The target was a bacterial mRNA interferase toxin of the RelE/StbE family, from a type II toxin-antitoxin system, and the binder was a nanobody. Residues are numbered sequentially along each chain, not by an antibody scheme. All structures and binding effects described here were computed, not measured in a laboratory.

Target sequence: MEFFPEAISDLKKVEKSVALRVLNKLKWISENFSEITPESLTGKLKGLFKLRVGNWRVIYSVDRKKKVIKIYMVAHRSKIYKF

Starting nanobody: EVQLQASGGGLVQAGGSLRLSCAASGRYSSLRARAWFRQAPGKEREFVTAIDGVNGTTSYTDSVKGRFTISRDNAKNTVYLEMNSLKPEDTAVYYCATSRRPFGSPSPSESSYAYWGQGTQVTVSS

Predicted starting complex, target first:
């Protein structure tokens, strides 16, 4: 897994229990990507995926050549499209 | 809310090289497209090059293709412009800018960029 600086900053601002749930789900996705149907984003975020963790959303992509997940941000569901 | 610092300008003879740096800070700055524009005396500011903050896709104006290279270092939140085979017509103040929103595509349109640095002078003598 590769984290953008913004994603690291976002994870530091949420409660530890939320951060751990996010990390555990991302680890599972990175190990099982072929077994899931990732949720695609639309509009200006086309080509990226979202992961739902309670009221939180993780924006990520998959680099198939490097076999790695890139994590861009973690945001509350109410703010994910308000950039 | 994004701050940009351009540096690395100077005086160089035609045929020479320079490397410009654009350090950024602020909210989501590494996810924004980053661009270089330039303005020669008495002329309008013009697009030079841009790089996508997410996938690294680049765009160049025709007059610099093959001579200039844009790149990024996400750990330092810094974008570089390597300028080779410099010509007197490259003389300008070079401005760094970021897109209005995160995940923006690189665009040659000045209106697509909301945050601007102070600029750094590049002077190419003949």
């Amino acid at each position: 897994m590769e984290f953008f600086p913004e994603a690291i900053s976002d994870l530091k601002k949420v409660e530890k229990s939320v951060a751990l749930r996010v990390l555990n789900k991302l680890k599972w996705i990175s190990e099982n990507f072929s077994e899931i149907t990732p949720e695609s984003l639309t509009g200006k975020l086309k080509g990226l995926f979202k992961l739902r963790v309670g009221n939180w959303r993780v924006i990520y992509s998959v680099d198939r050549k490097k076999k790695v997940i890139k994590i861009y941000m973690v945001a509350h569901r109410s703010k994910i499209y308000k950039f | 809310e994004v701050q940009l610092q351009a540096s690395g300008g100077g005086l160089v003879q035609a045929g020479g090289s320079l490397r410009l740096s654009c350090a950024a800070s602020g909210r989501y700055s590494s996810l924004r497209a980053r661009a270089w524009f330039r303005q020669a005396p008495g002329k309008e500011r013009e697009f030079v090059t841009a790089i996508d903050g997410v996938n690294g896709t680049t765009s160049y104006t025709d007059s610099v293709k093959g001579r200039f290279t844009i790149s990024r270092d996400n750990a330092k939140n810094t974008v570089y412009l390597e300028m080779n085979s410099l010509k007197p017509e490259d003389t300008a103040v070079y401005y760094c800018a970021t897109s209005r929103r995160p995940f923006g595509s690189p665009s040659p349109s000045e209106s697509s960029y909301a945050y601007w640095g102070q600029g750094t002078q590049v002077t190419v003598s003949s």

The starting design met the target with all three CDR loops. In CDR1, Ser29 and Ser30 hydrogen-bonded to target Glu6, while Tyr28 lay against target Glu6, Met73 and Phe83, and Leu31 against Phe4, Glu6 and Tyr72. Val54 of CDR2 also rested on target Tyr72. In CDR3, Arg101 and Pro102 contacted target Phe83, and Phe103 sat in a hydrophobic patch formed by target Leu45, Leu48, Tyr72 and Met73.

## Candidate 1

V54P replaced the CDR2 valine resting on target Tyr72. The candidate was a better predicted binder and became the best design so far. Pro54 kept that contact and added a backbone hydrogen bond to target Lys70. Proline restricts the backbone, and may have held the loop in a suitable shape.

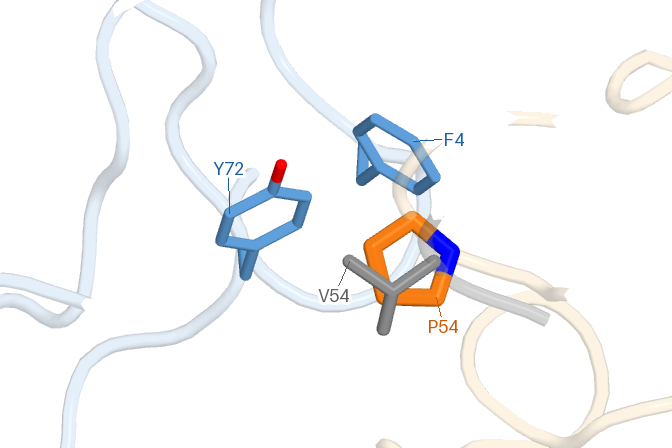
V54P near target Phe4 and Tyr72, with the old side chain in gray, the new one in orange and target residues in blue. Each close-up shows one of several predicted models, with close polar atoms joined by dashes; the discussion ignores those that don't recur across predictions.

## Candidate 2

S30N altered a hydrogen-bonding partner of target Glu6, and F103W enlarged the ring lying on target Leu45, Leu48, Tyr72, Met73 and Phe83. By the model, this candidate was far less likely to bind, and it was discarded. It could not be placed reliably on the target, and the two effects could not be separated.

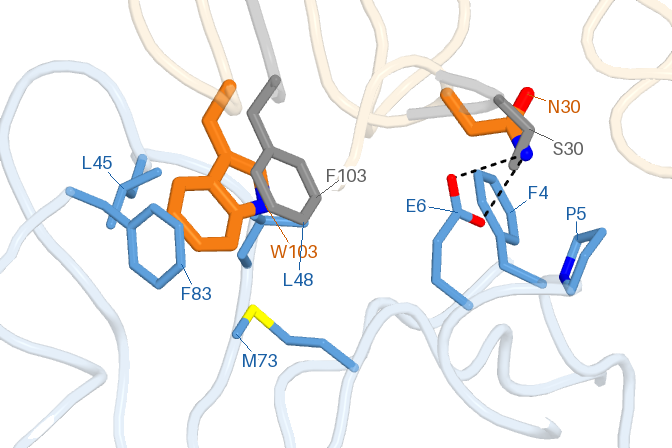
F103W and S30N with target Phe4, Glu6, Leu45, Leu48, Met73 and Phe83.

## Candidate 3

S30N, at the Glu6 contact, was combined with G104A and S109R, at CDR3 positions with no persistent target contact. The result was expected to be a stronger binder, and all three were kept. Asn30 preserved the hydrogen bonding to target Glu6 and also packed against it and Phe4, while binder Tyr28 gained packing and a hydrogen bond with target Asp10. Ala104 and Arg109 stayed off the interface. The longer amide plausibly fitted better than serine, although its contribution was not isolated.

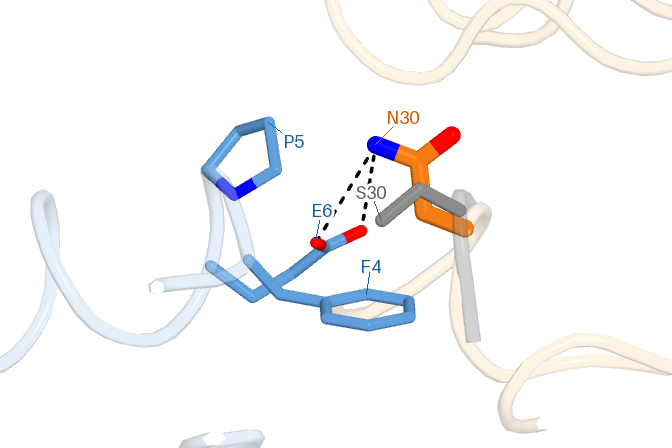
S30N beside target Phe4, Pro5 and Glu6.

## Candidate 4

F103W was made alone, replacing the phenylalanine on target Leu45, Leu48, Tyr72 and Met73. It was predicted to be very harmful and was dropped. No dependable binding arrangement emerged. The larger ring was apparently hard to accommodate in this background, which might also explain candidate 2.

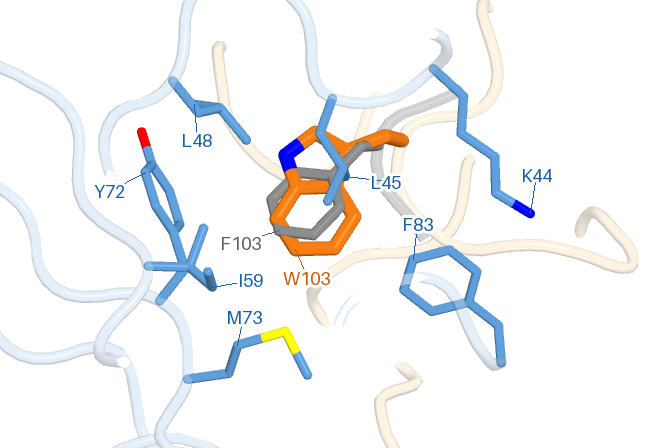
F103W among target Leu45, Leu48, Ile59, Tyr72 and Met73.

## Candidate 5

S29V changed a residue whose backbone hydrogen-bonded to target Glu6, and N55T one that grazed target Lys70 and Tyr72. The pair made a better predicted binder and was carried forward. Val29 retained the backbone bond, which needs no serine hydroxyl, and Thr55 only brushed Lys70. These contacts did not explain the gain.

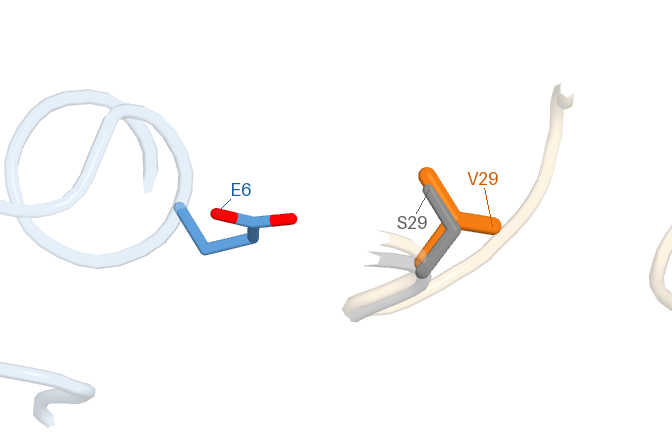
S29V beside target Glu6.

## Candidate 6

N30S and P54V restored the starting residues at the contacts with target Phe4 and Glu6 and with Tyr72, respectively, while T55D placed an acid near target Lys70. A much weaker binder was expected, and the set was rejected. Its position on the target was uncertain. Reversing earlier mutations may have been costly, but Asp55 could also have contributed.

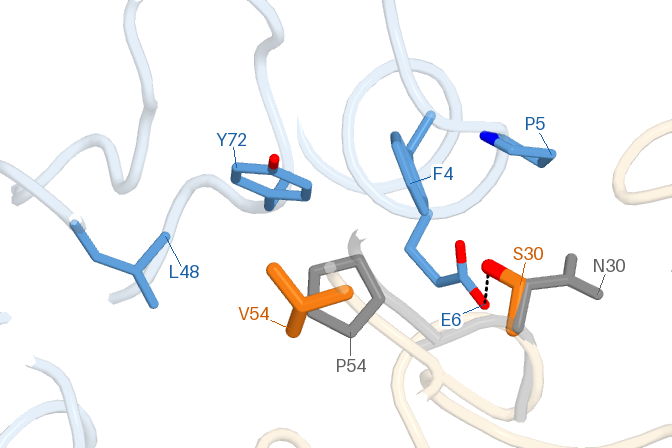
N30S and P54V with target Phe4, Glu6, Leu48 and Tyr72.

## Candidate 7

G53F added a ring where glycine skimmed target Phe4, P102M replaced the proline on target Phe83, and F103V shrank the residue in the hydrophobic patch. This was a far poorer predicted binder and was not kept. The model found no convincing complex. Crowding at 53, a looser CDR3 or an underfilled patch could each have been responsible.

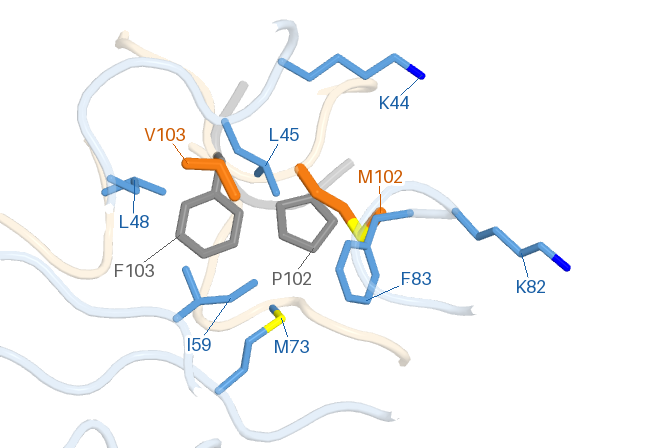
F103V and P102M, laid onto the earlier design's pose, with target Leu45, Leu48, Met73 and Phe83.

## Candidate 8

F103W was tested alone again, now in the design carrying Val29 and Thr55, where Phe103 still lay on target Leu45, Leu48, Tyr72 and Met73. The model rated it less likely to bind, so phenylalanine stayed. Trp103 made the same contacts and reached target Ile59, but binder Pro54 lost its packing on Tyr72. Fitting the larger ring may have disturbed CDR2 across their shared tyrosine.

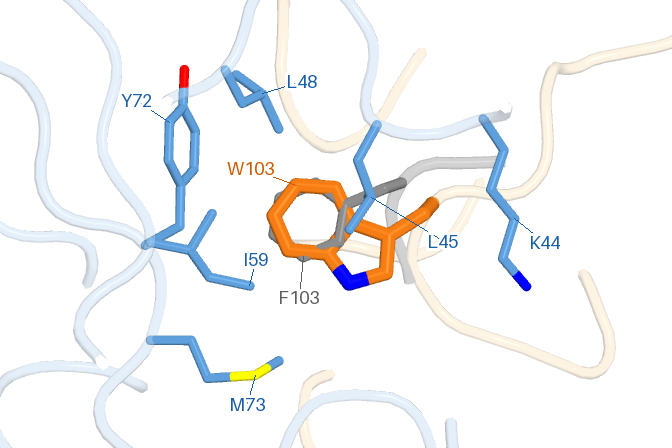
F103W with target Lys44, Leu45, Leu48, Ile59, Tyr72 and Met73.

## Candidate 9

S105P replaced a CDR3 serine that had no lasting target contact. The mutation was predicted to be harmless but no improvement, and was not adopted. Pro105 likewise stayed clear of the target. Binder Phe103 gained contact with target Ile59 while Tyr28 lost contact with Phe83, changes that may have offset each other.

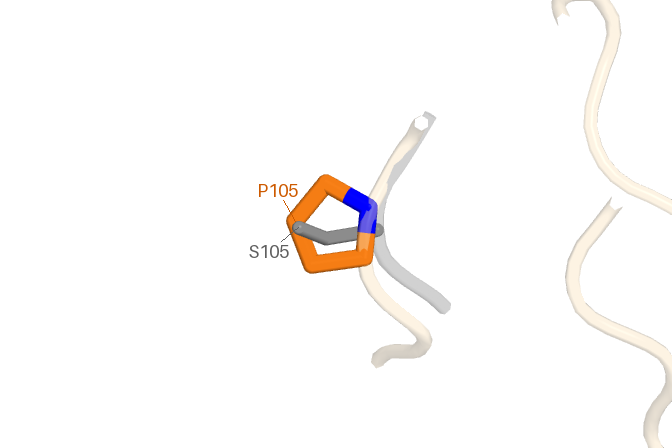
S105P, with no target residue close enough to be drawn.

## Candidate 10

R27S changed a residue at the edge of target Phe83, T57S one away from the interface, and R101K one packed against target Lys44 and Phe83. The candidate was about as likely to bind, by the model, and the best design so far stood. Neither serine held a target contact, Lys101 only grazed Lys82 and Phe83, and binder Phe103 reached Ile59. Leaving the like-charged Lys44 may have compensated for the lost packing.

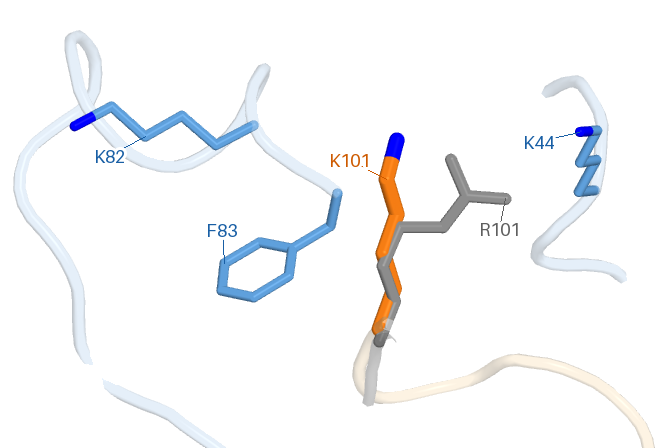
R101K near target Lys44, Lys82 and Phe83.

## Candidate 11

A33P and S105P introduced prolines at positions without stable target contacts, and F103W again changed the ring on target Leu45, Leu48, Tyr72 and Met73. Together they were predicted to be helpful, giving a new best design so far. Trp103 added target Ile59, this time without costing Pro54 its contact, and neither proline engaged the target. Because F103W alone had been unfavorable and S105P alone neutral, the prolines may have shaped the loops to accept tryptophan. A33P was never tested separately and might have helped independently.

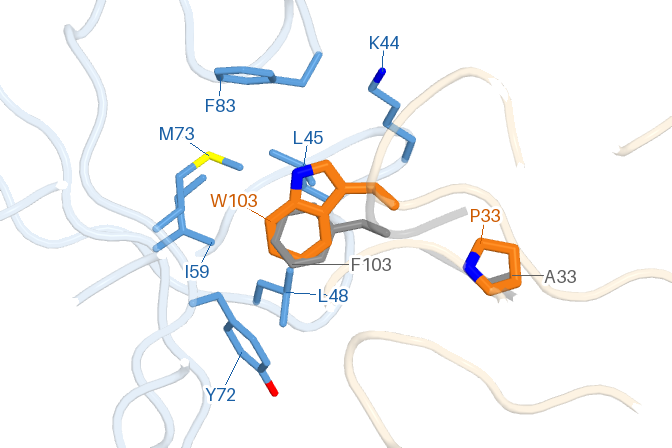
F103W and A33P with target Leu45, Leu48, Ile59, Tyr72, Met73 and Phe83.

## Candidate 12

Y28R replaced the tyrosine that packed against target Glu6, Asp10, Met73 and Phe83 and hydrogen-bonded to Asp10. L31Y enlarged the leucine on target Phe4 and Tyr72. The candidate was expected to be a far weaker binder and was set aside. No reliable complex was obtained. Although arginine could complement the nearby acids, losing the aromatic ring or crowding position 31 may have mattered more.

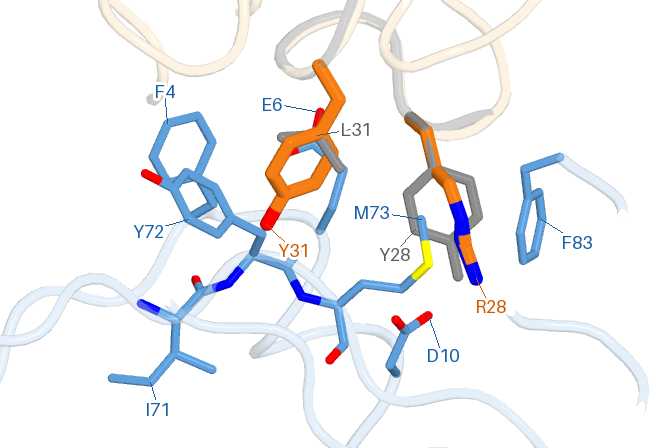
Y28R and L31Y, laid onto the earlier design's pose, with target Phe4, Glu6, Asp10, Tyr72, Met73 and Phe83.

## Candidate 13

V29I lengthened the residue bonded through its backbone to target Glu6, and G53Y replaced the glycine bordering target Phe4. The model judged binding much less likely, and neither was retained. The nanobody had no well-defined placement. As in candidate 7, an aromatic residue at 53 may have lacked room, though it was never tested alone.

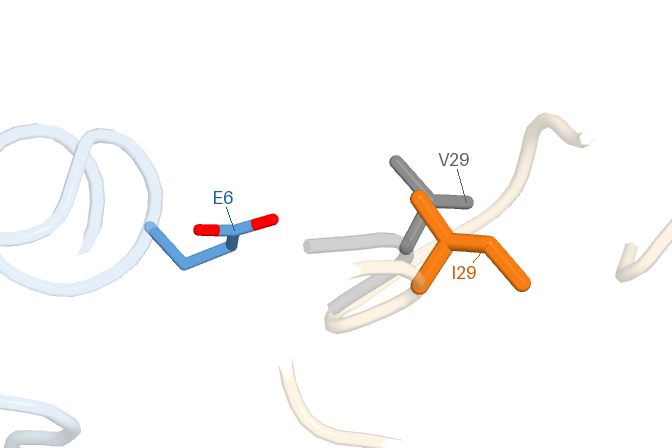
V29I beside target Glu6.

## Candidate 14

L31I moved the branch point of the side chain on target Phe4 and Tyr72, and P54A removed the ring resting on Tyr72. Despite their modest size, the mutations gave a much poorer predicted binder and were discarded. The complex was not modelled with confidence. Both altered packing around the same tyrosine, suggesting that hydrophobicity without the matching shape was insufficient there.

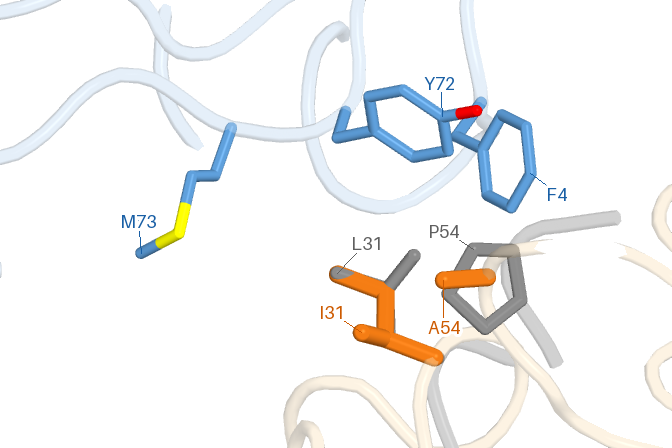
L31I and P54A with target Phe4, Tyr72 and Met73.

## Candidate 15

N30H replaced the asparagine engaging target Phe4 and Glu6, and L31M the leucine on Phe4 and Tyr72. The pair was predicted to be strongly harmful and was rejected. With no trustworthy binding geometry, the cause was unclear; a bulkier ring at 30 or a more flexible chain at 31 may have unsettled CDR1.

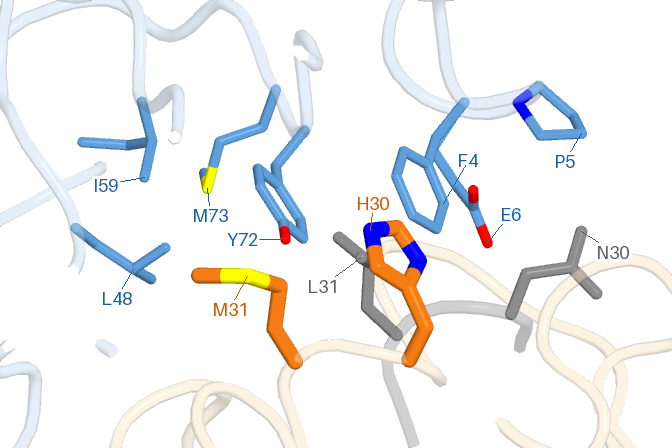
N30H and L31M with target Phe4, Pro5, Glu6, Tyr72 and Met73.

## Candidate 16

R27L changed the arginine brushing target Phe83, and N30T the asparagine on target Phe4 and Glu6. A far weaker binder was expected, so the best design so far was unchanged. Leu27 still only brushed Phe83. Thr30 kept the hydrogen bonds and packing with Glu6 but no longer reached Phe4. That loss may have mattered, although an effect of Leu27 could not be excluded.

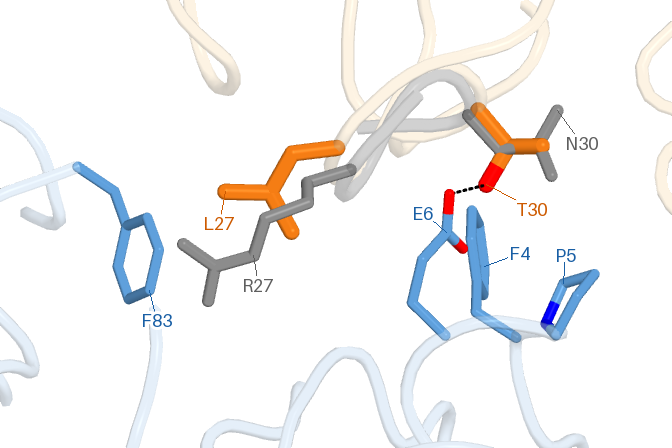
N30T and R27L with target Phe4, Pro5, Glu6 and Phe83.

## Candidate 17

N30Y and P54W put large aromatic residues in place of the asparagine on target Phe4 and Glu6 and the proline on Tyr72. By the model, the candidate was far less likely to bind, and it was dropped. No credible docked arrangement was found, possibly because the rings overfilled sites suited to compact residues.

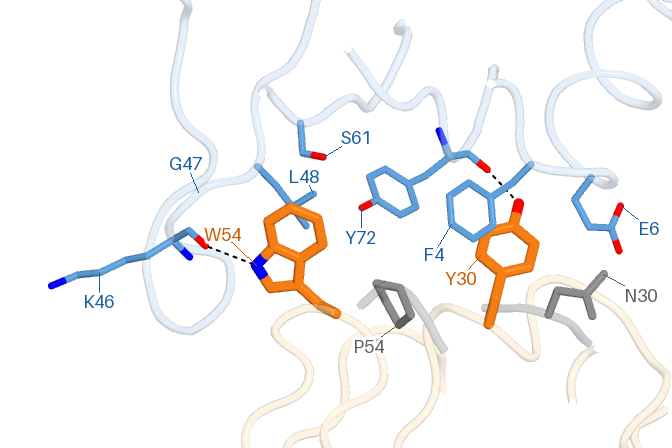
N30Y and P54W with target Phe4, Glu6, Leu48 and Tyr72.

## Candidate 18

N30D turned the amide hydrogen-bonded to target Glu6 into an acid, and P54K put a positive charge at the Tyr72 contact. The result was a far poorer predicted binder and was not pursued. Its placement was unresolved. Aspartate would probably repel Glu6, and lysine would remove the backbone restraint of proline.

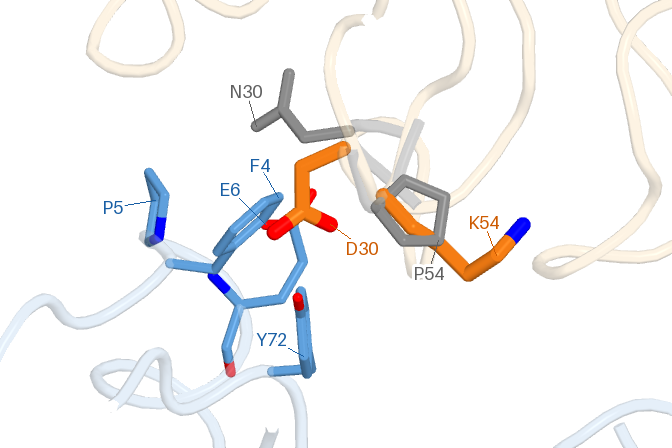
P54K and N30D, laid onto the earlier design's pose, with target Phe4, Pro5, Glu6 and Tyr72.

## Candidate 19

P54I alone replaced the proline on target Tyr72. It was predicted to be very harmful, and proline was retained. Ile54 still packed against Tyr72, while binder Arg101 lost its contact with target Phe83. Since valine and isoleucine both touched the tyrosine yet fared worse, the advantage of proline probably lay in the loop shape it imposed.

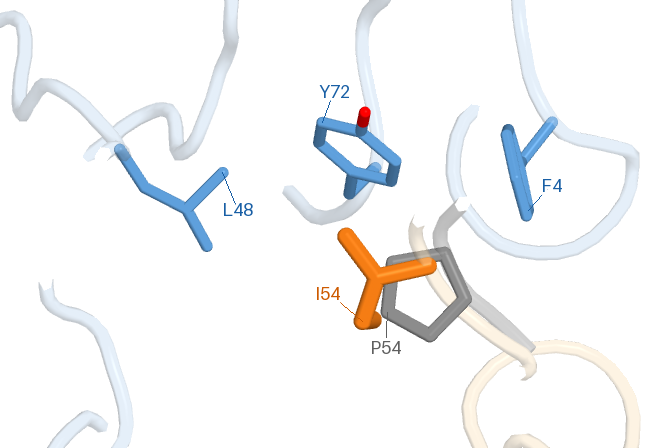
P54I near target Phe4, Leu48 and Tyr72.

## The final design and the target's preferences

The best design overall was candidate 11, which carried S29V, S30N, A33P, V54P, N55T, F103W, G104A, S105P and S109R. It was expected to be a much stronger binder than the starting design, and its interface was modelled with confidence.

Final nanobody: EVQLQASGGGLVQAGGSLRLSCAASGRYVNLRPRAWFRQAPGKEREFVTAIDGPTGTTSYTDSVKGRFTISRDNAKNTVYLEMNSLKPEDTAVYYCATSRRPWAPPSPRESSYAYWGQGTQVTVSS

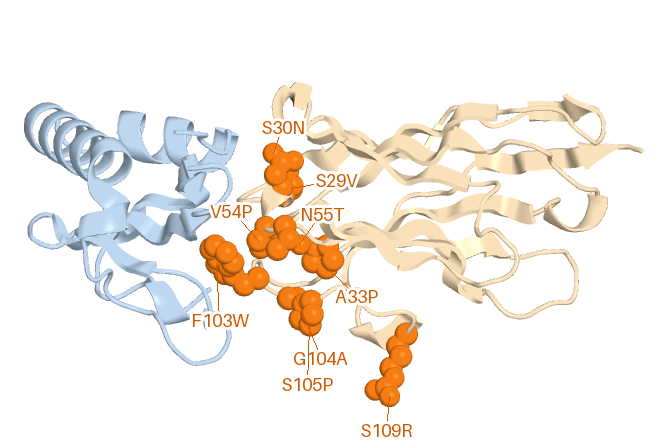
The final complex, with the target in pale blue, the binder in pale orange and side chains that differ from the start as orange spheres.

The predictions favored a binder that combined hydrogen bonds to the target's helical Glu6 and Asp10 with close packing around Phe4 and the strand residues Tyr72 and Met73. In CDR1, this meant tyrosine at 28 to reach Asp10 and Phe83, a backbone bond from 29 to Glu6, the neutral amide of asparagine at 30 to span Glu6 and Phe4, and leucine at 31 on Phe4 and Tyr72. In CDR2, proline at 54 had the most direct support from single mutations. In CDR3, the hydrophobic patch favored an aromatic residue at 103, with tryptophan preferred only alongside Pro33 and Pro105. Binder Arg101 and Pro102 covered target Phe83, and framework Asn74 rested on target Pro5.

The predictions disfavored replacing Pro54 or introducing Trp103 on its own. Less certainly, because these mutations came in groups, they argued against bulky residues at 30 or 53, an acid facing Glu6, a small residue at 103, and replacement of Tyr28 or Leu31. Keeping or adding a contact was not enough: the favored side chains appeared to be those that also left the neighboring loops seated on the target.